Target, the plasmid stabilization system protein ParE from Burkholderiales: MAALQWYLSDGGPAVAARFGQAVEQATQLLASMPQLGTPSHASPTRGWPLKRFPFTLVYRVQGERLTVIAVAHQSREPGYWVGRG

Starting binder, a nanobody (VHH): DVQLVESGGGLVQPGGSLRLSCAASGFTFSRSMMGWFRQAPGKEREFIGAIDANGRIEYYADSEQGRFTISRDNSKNTLYLQMNSLRPEDTAVYYCAKTKSKIFGPFSEGSYDYWGQGTLVTVSS

Numbering runs sequentially along each chain, without an antibody scheme. The site combines a target strand, R65 to V71, with helical surfaces bearing L4, F19, V23 and T27. The binder's CDR2 pairs with the strand through backbone hydrogen bonds, CDR3 rests against the helices, and framework residues reach target M1, Y80 and R84. All structures here are computed, and every statement about binding rests on a prediction for the interface rather than a measurement.

Each variant is built on the template, the best design so far. Substitutions always refer to the binder.

What does R56V/E58H do? In CDR2, R56 hydrogen-bonds to the backbone of target A31, E64 and L66. Binder E58 forms a salt bridge with target R65 and pairs with the strand at L66 and V68.

Prediction: The variant ranks lower, and no reliable bound structure emerges. Strand pairing may be disturbed, but neither substitution can be singled out.

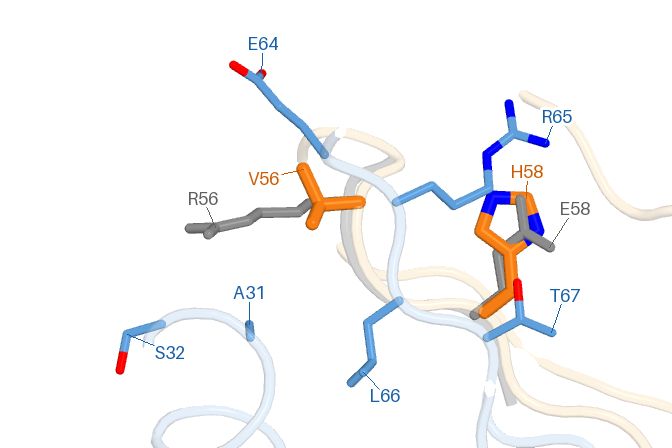
R56V/E58H near target A31, E64 and R65, with old side chains gray, new ones orange and target residues blue. Each close-up shows one of several predicted models, with close polar atoms joined by dashes; a bond that most other predictions lack is treated as absent in the text.

How does G55L/E58Y fare? Binder G55, in CDR2, only grazes target R65, the salt-bridge partner of binder E58.

Prediction: The calculation strongly disfavors it and cannot place the binder with confidence. Two bulkier side chains might crowd the strand edge.

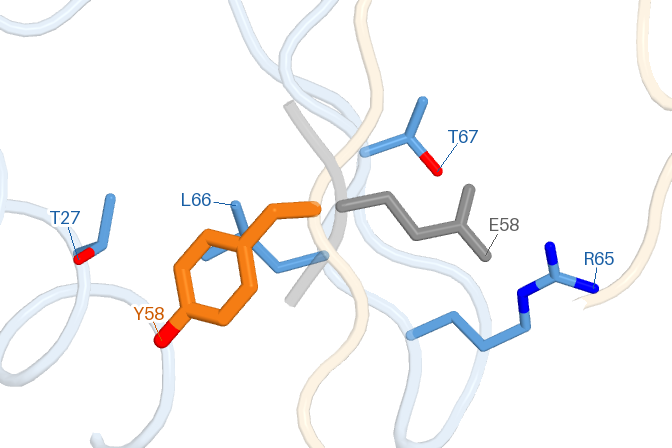
E58Y beside target T27, R65, L66 and T67.

What follows from G105N? This CDR3 glycine makes faint contact with target G20.

Prediction: Predicted affinity is lower, and the bound arrangement is uncertain. There may be little room against the helix, or the loop may need glycine's backbone freedom.

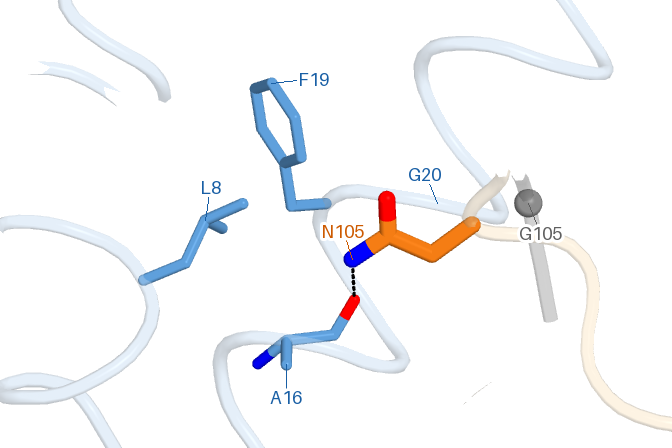
G105N near target L8, A16, F19 and G20.

Where does Y59V rank? In CDR2, Y59 hydrogen-bonds to target T27 and lies against both T27 and V68.

Prediction: It ranks higher and becomes the template. Valine keeps the contact with target V68, while binder F104 gains one with target E24. The tyrosine's hydrogen bond appears dispensable, perhaps because it does not repay the cost of stripping water from the hydroxyl.

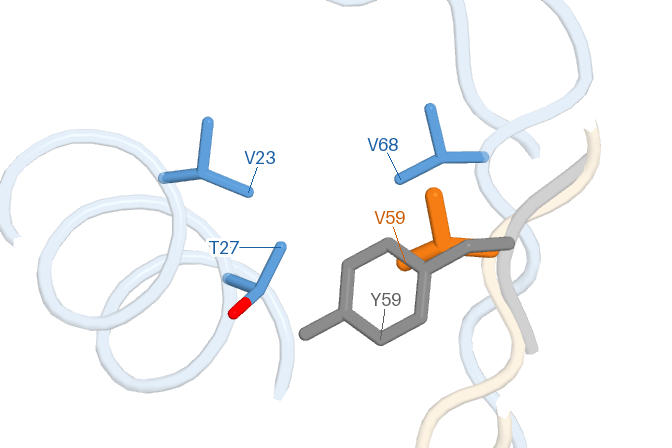
Y59V with target V23, T27 and V68.

What is the effect of R56K/E58N? In this template, binder R56 makes a backbone hydrogen bond with target L66, and binder E58 retains its strand pairing and salt bridge.

Prediction: The pair ranks far lower, with no dependable model of the complex. Keeping a positive charge at binder position 56 is apparently insufficient in this combination.

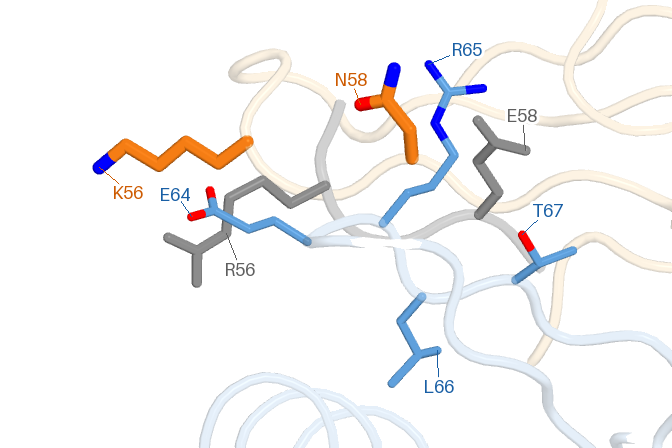
R56K/E58N beside target E64, R65, L66 and T67.

How does R56V/E58Q compare? The same two binder residues pair with target L66 and V68, and the glutamate also engages target R65.

Prediction: Predicted affinity is much lower, and the binder's placement is unresolved. Glutamine preserves roughly the shape of glutamate, which casts suspicion on R56V without isolating it.

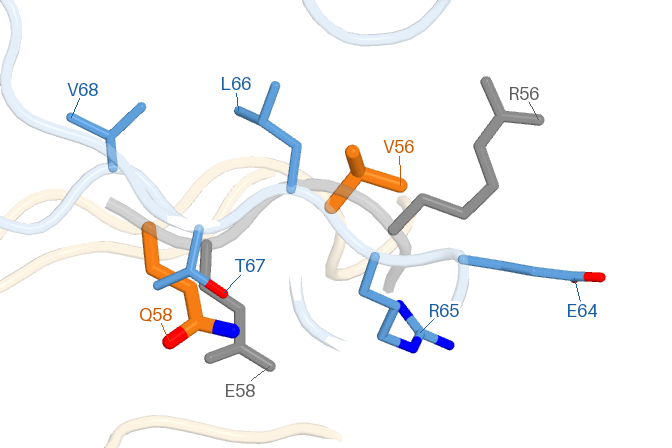
R56V/E58Q alongside target E64 through V68.

What does E58I do alone? It puts a branched hydrocarbon in place of the glutamate that lies against target R65 and pairs with its charge.

Prediction: The ranking is essentially unchanged, so the template keeps E58. Isoleucine loses the salt bridge but still touches target R65 and bonds through its backbone to target L66 and V68. Pairing and packing therefore seem to matter more here than charge.

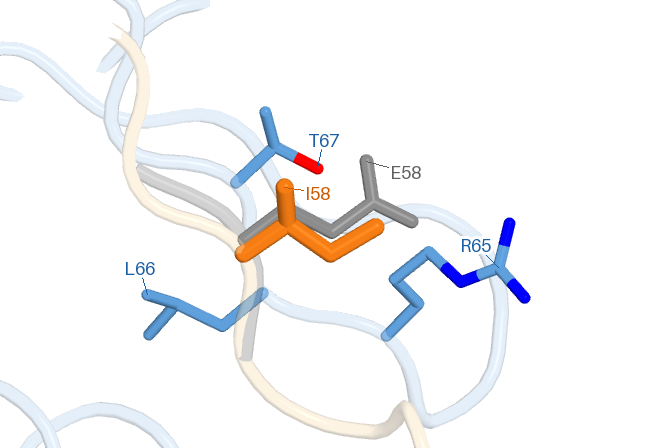
E58I with target R65, L66 and T67.

And R56M alone? The binder's arginine holds target L66 through a backbone hydrogen bond.

Prediction: This variant is disfavored by the calculation. Methionine keeps that bond and touches target E64, but binder I57 loses contact with target A31, and binder D62 no longer packs against target M1. Arginine may help position the binder in a way its direct contacts do not reveal.

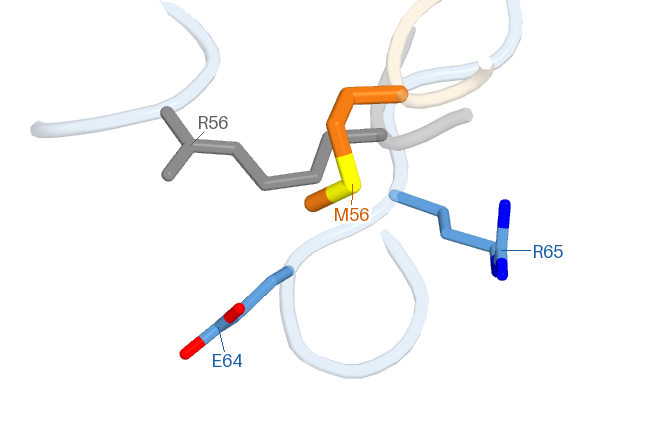
R56M next to target E64 and R65.

What happens with F104V/F107E in CDR3? Binder F104 leans on target E24, while binder F107 sits among target L4, F19, V23 and V71.

Prediction: It ranks far lower and yields no trustworthy complex. Burying a carboxylate in that hydrophobic patch is a likely penalty, though losing the ring at binder position 104 may contribute.

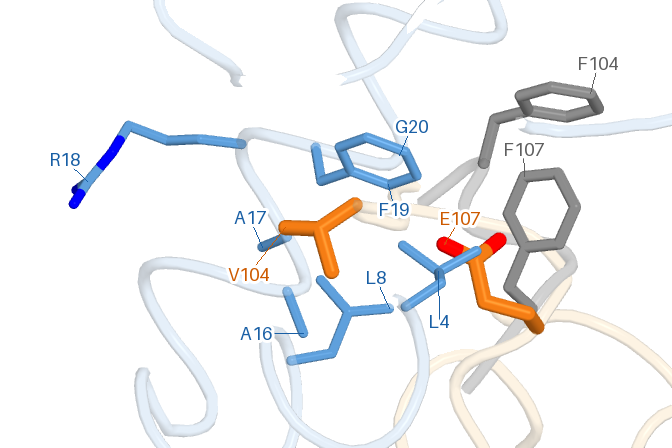
F104V/F107E laid onto the template's pose, near target L4, L8, A17 and F19.

Where does R56S/E58V land? Both original residues hydrogen-bond to the backbone of target L66, and the glutamate also contacts target R65 and V68.

Prediction: Predicted affinity falls steeply, and the new contacts cannot be read reliably. Since the similar isoleucine is tolerated at binder position 58, losing R56 is a plausible cause, although valine is untested alone.

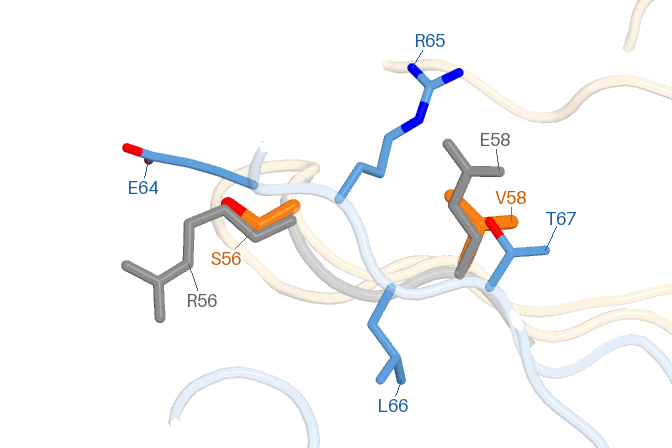
R56S/E58V superimposed on the template's pose, beside target E64 through T67.

What comes of A53G/F104P? Binder A53, in CDR2, has no consistent target contact, and binder F104 touches target E24.

Prediction: The variant ranks about level with the template and is not carried forward. The glycine makes no steady contact either, while proline settles against target G20, Q21 and E24. This helical surface seems able to accept a compact, nonaromatic ring.

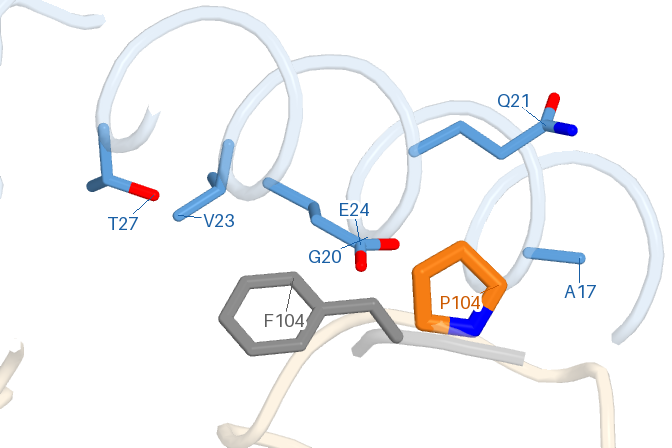
F104P with target G20, Q21 and E24.

How does E58L/F107L fare? Binder E58 lies along the strand at target R65, and binder F107 contacts target L4, F19, V23 and V71.

Prediction: It ranks lower. Binder L58 keeps the same contacts as the tolerated isoleucine, whereas binder L107 only brushes target M1, L4, F19 and V71. An underfilled hydrophobic patch is the likelier explanation, though the substitutions are not separated.

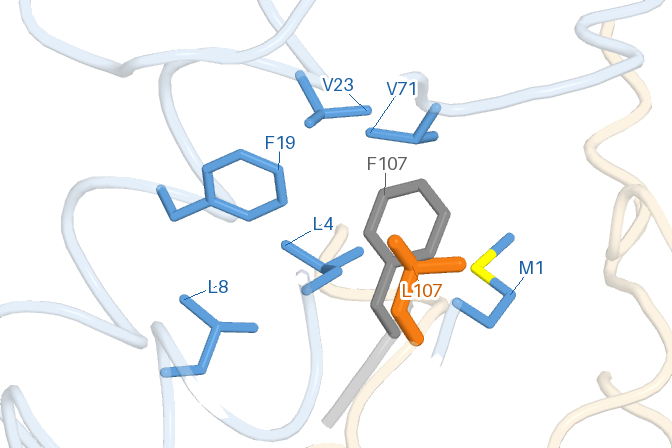
F107L among target M1, L4, F19, V23 and V71.

What does I57Y/E58I bring? In CDR2, I57 nestles against target T27, A31 and L66, next to the salt bridge between binder E58 and target R65.

Prediction: The calculation heavily disfavors the pair, leaving its docking uncertain. Because E58I alone is neutral, I57Y is implicated, perhaps because its ring is too large for the space between helix and strand.

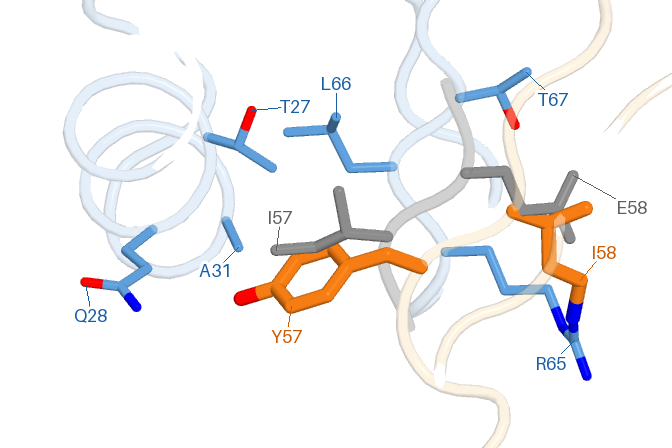
I57Y/E58I near target T27, A31, R65 and L66.

What about I57P/E58T? Binder I57 touches both the target helix and L66, while binder E58 pairs with target L66 and V68.

Prediction: Predicted affinity is far lower, with no well-defined binding mode. Proline restricts the backbone and could distort the neighboring strand pairing. The threonine's share is unknown.

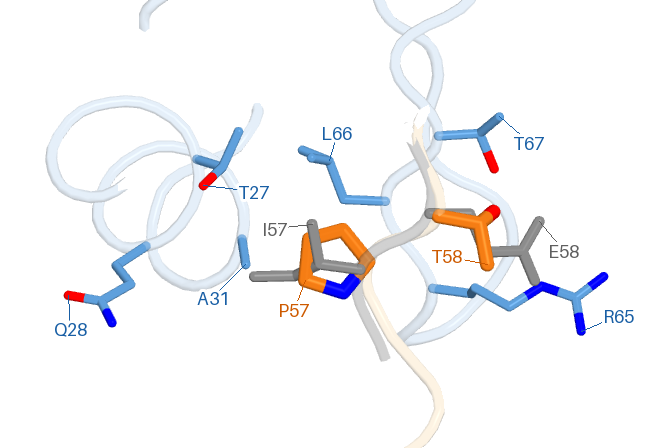
I57P/E58T laid onto the template's pose, near target T27, A31, R65 and L66.

How does I57A rank? It trims the side chain touching target T27, A31 and L66 to a methyl group.

Prediction: This single substitution ranks far lower, and the binder finds no convincing placement. Isoleucine probably supplies hydrophobic bulk between helix and strand that alanine cannot.

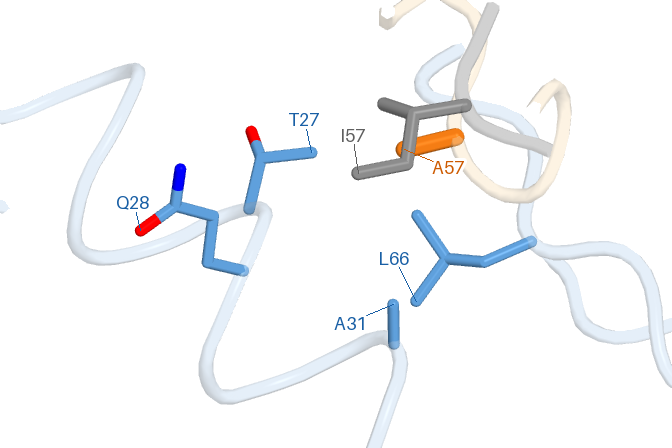
I57A with target T27, Q28, A31 and L66.

What results from V59F/F107Y? Binder V59 touches target V68, and binder F107 rests on target L4, F19, V23 and V71.

Prediction: The pair is strongly favored by the calculation and becomes the template. Binder F59 spans target V23, T27 and V68, and binder Y107 adds target M1 to the old ring's contacts, although binder I57 loses target A31. Phenylalanine at position 59 may fill more space than valine without the original tyrosine's hydroxyl cost. Neither substitution can take the credit alone.

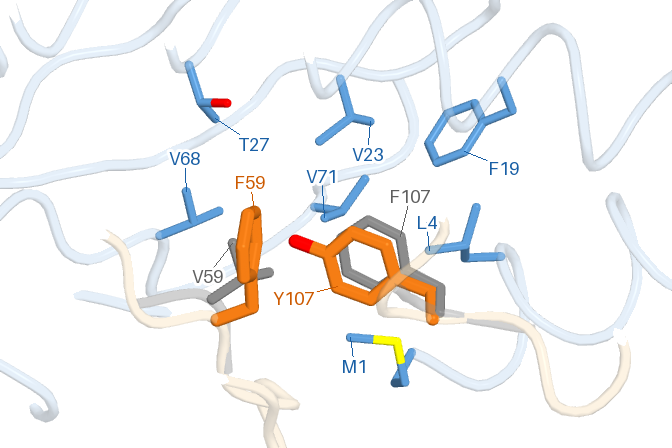
V59F/F107Y among target M1, L4, F19, V23, T27, V68 and V71.

What does E58I do on this template? Binder E58 still forms its salt bridge with target R65 and its backbone bonds with target L66 and V68.

Prediction: Predicted affinity is about the same, and the template stands. Isoleucine preserves the backbone bonds and packing against target R65, again suggesting that the charge is optional. Binder F47 and A61 lose contact with target M1, and binder I57 with target L66, without an evident penalty.

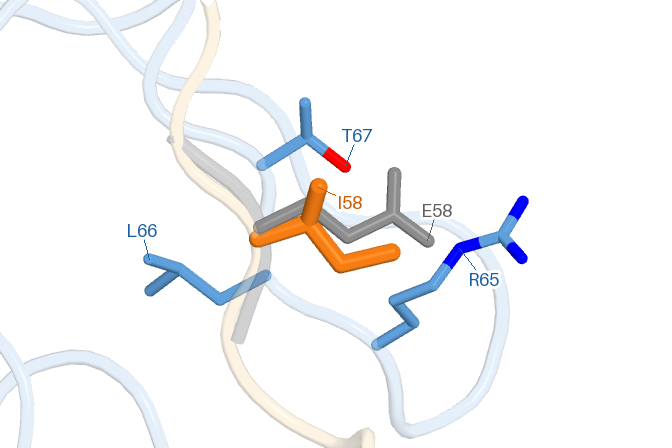
E58I beside target R65, L66 and T67.

The best design overall carries Y59F/F107Y relative to the start: DVQLVESGGGLVQPGGSLRLSCAASGFTFSRSMMGWFRQAPGKEREFIGAIDANGRIEFYADSEQGRFTISRDNSKNTLYLQMNSLRPEDTAVYYCAKTKSKIFGPYSEGSYDYWGQGTLVTVSS

It ranks far higher than the starting nanobody, and its interface is predicted with moderate confidence.

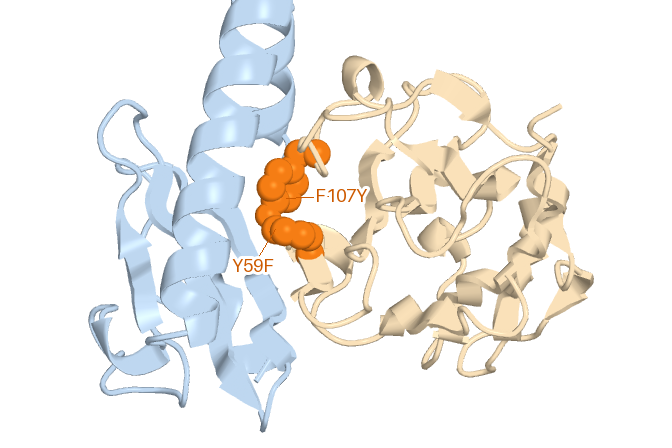
The whole final complex, with the target pale blue, the binder pale orange and the Y59F/F107Y side chains as orange spheres.

The predictions favor a binder that extends the target's sheet, pairing the backbone of binder positions 56, 58 and 60 with target L66 and V68. Arginine is preferred at 56 and isoleucine at 57, while 58 accepts glutamate or isoleucine. They also favor phenylalanine at 59 together with tyrosine at 107, covering the largely hydrophobic surface around target L4, F19, V23, V68 and V71. Binder position 104 accepts phenylalanine or, alongside A53G, proline. In the framework, binder D62 hydrogen-bonds to target M1, Y80 and R84, and binder E64 forms a salt bridge with target R84, though no variant tests these contacts.

The calculation argues against shrinking binder I57 to alanine, replacing R56 with methionine or replacing G105 with asparagine. On the less direct evidence of paired substitutions, it also disfavors tyrosine or proline at 57, leucine or glutamate at 107, and added bulk at 55 and 58 together.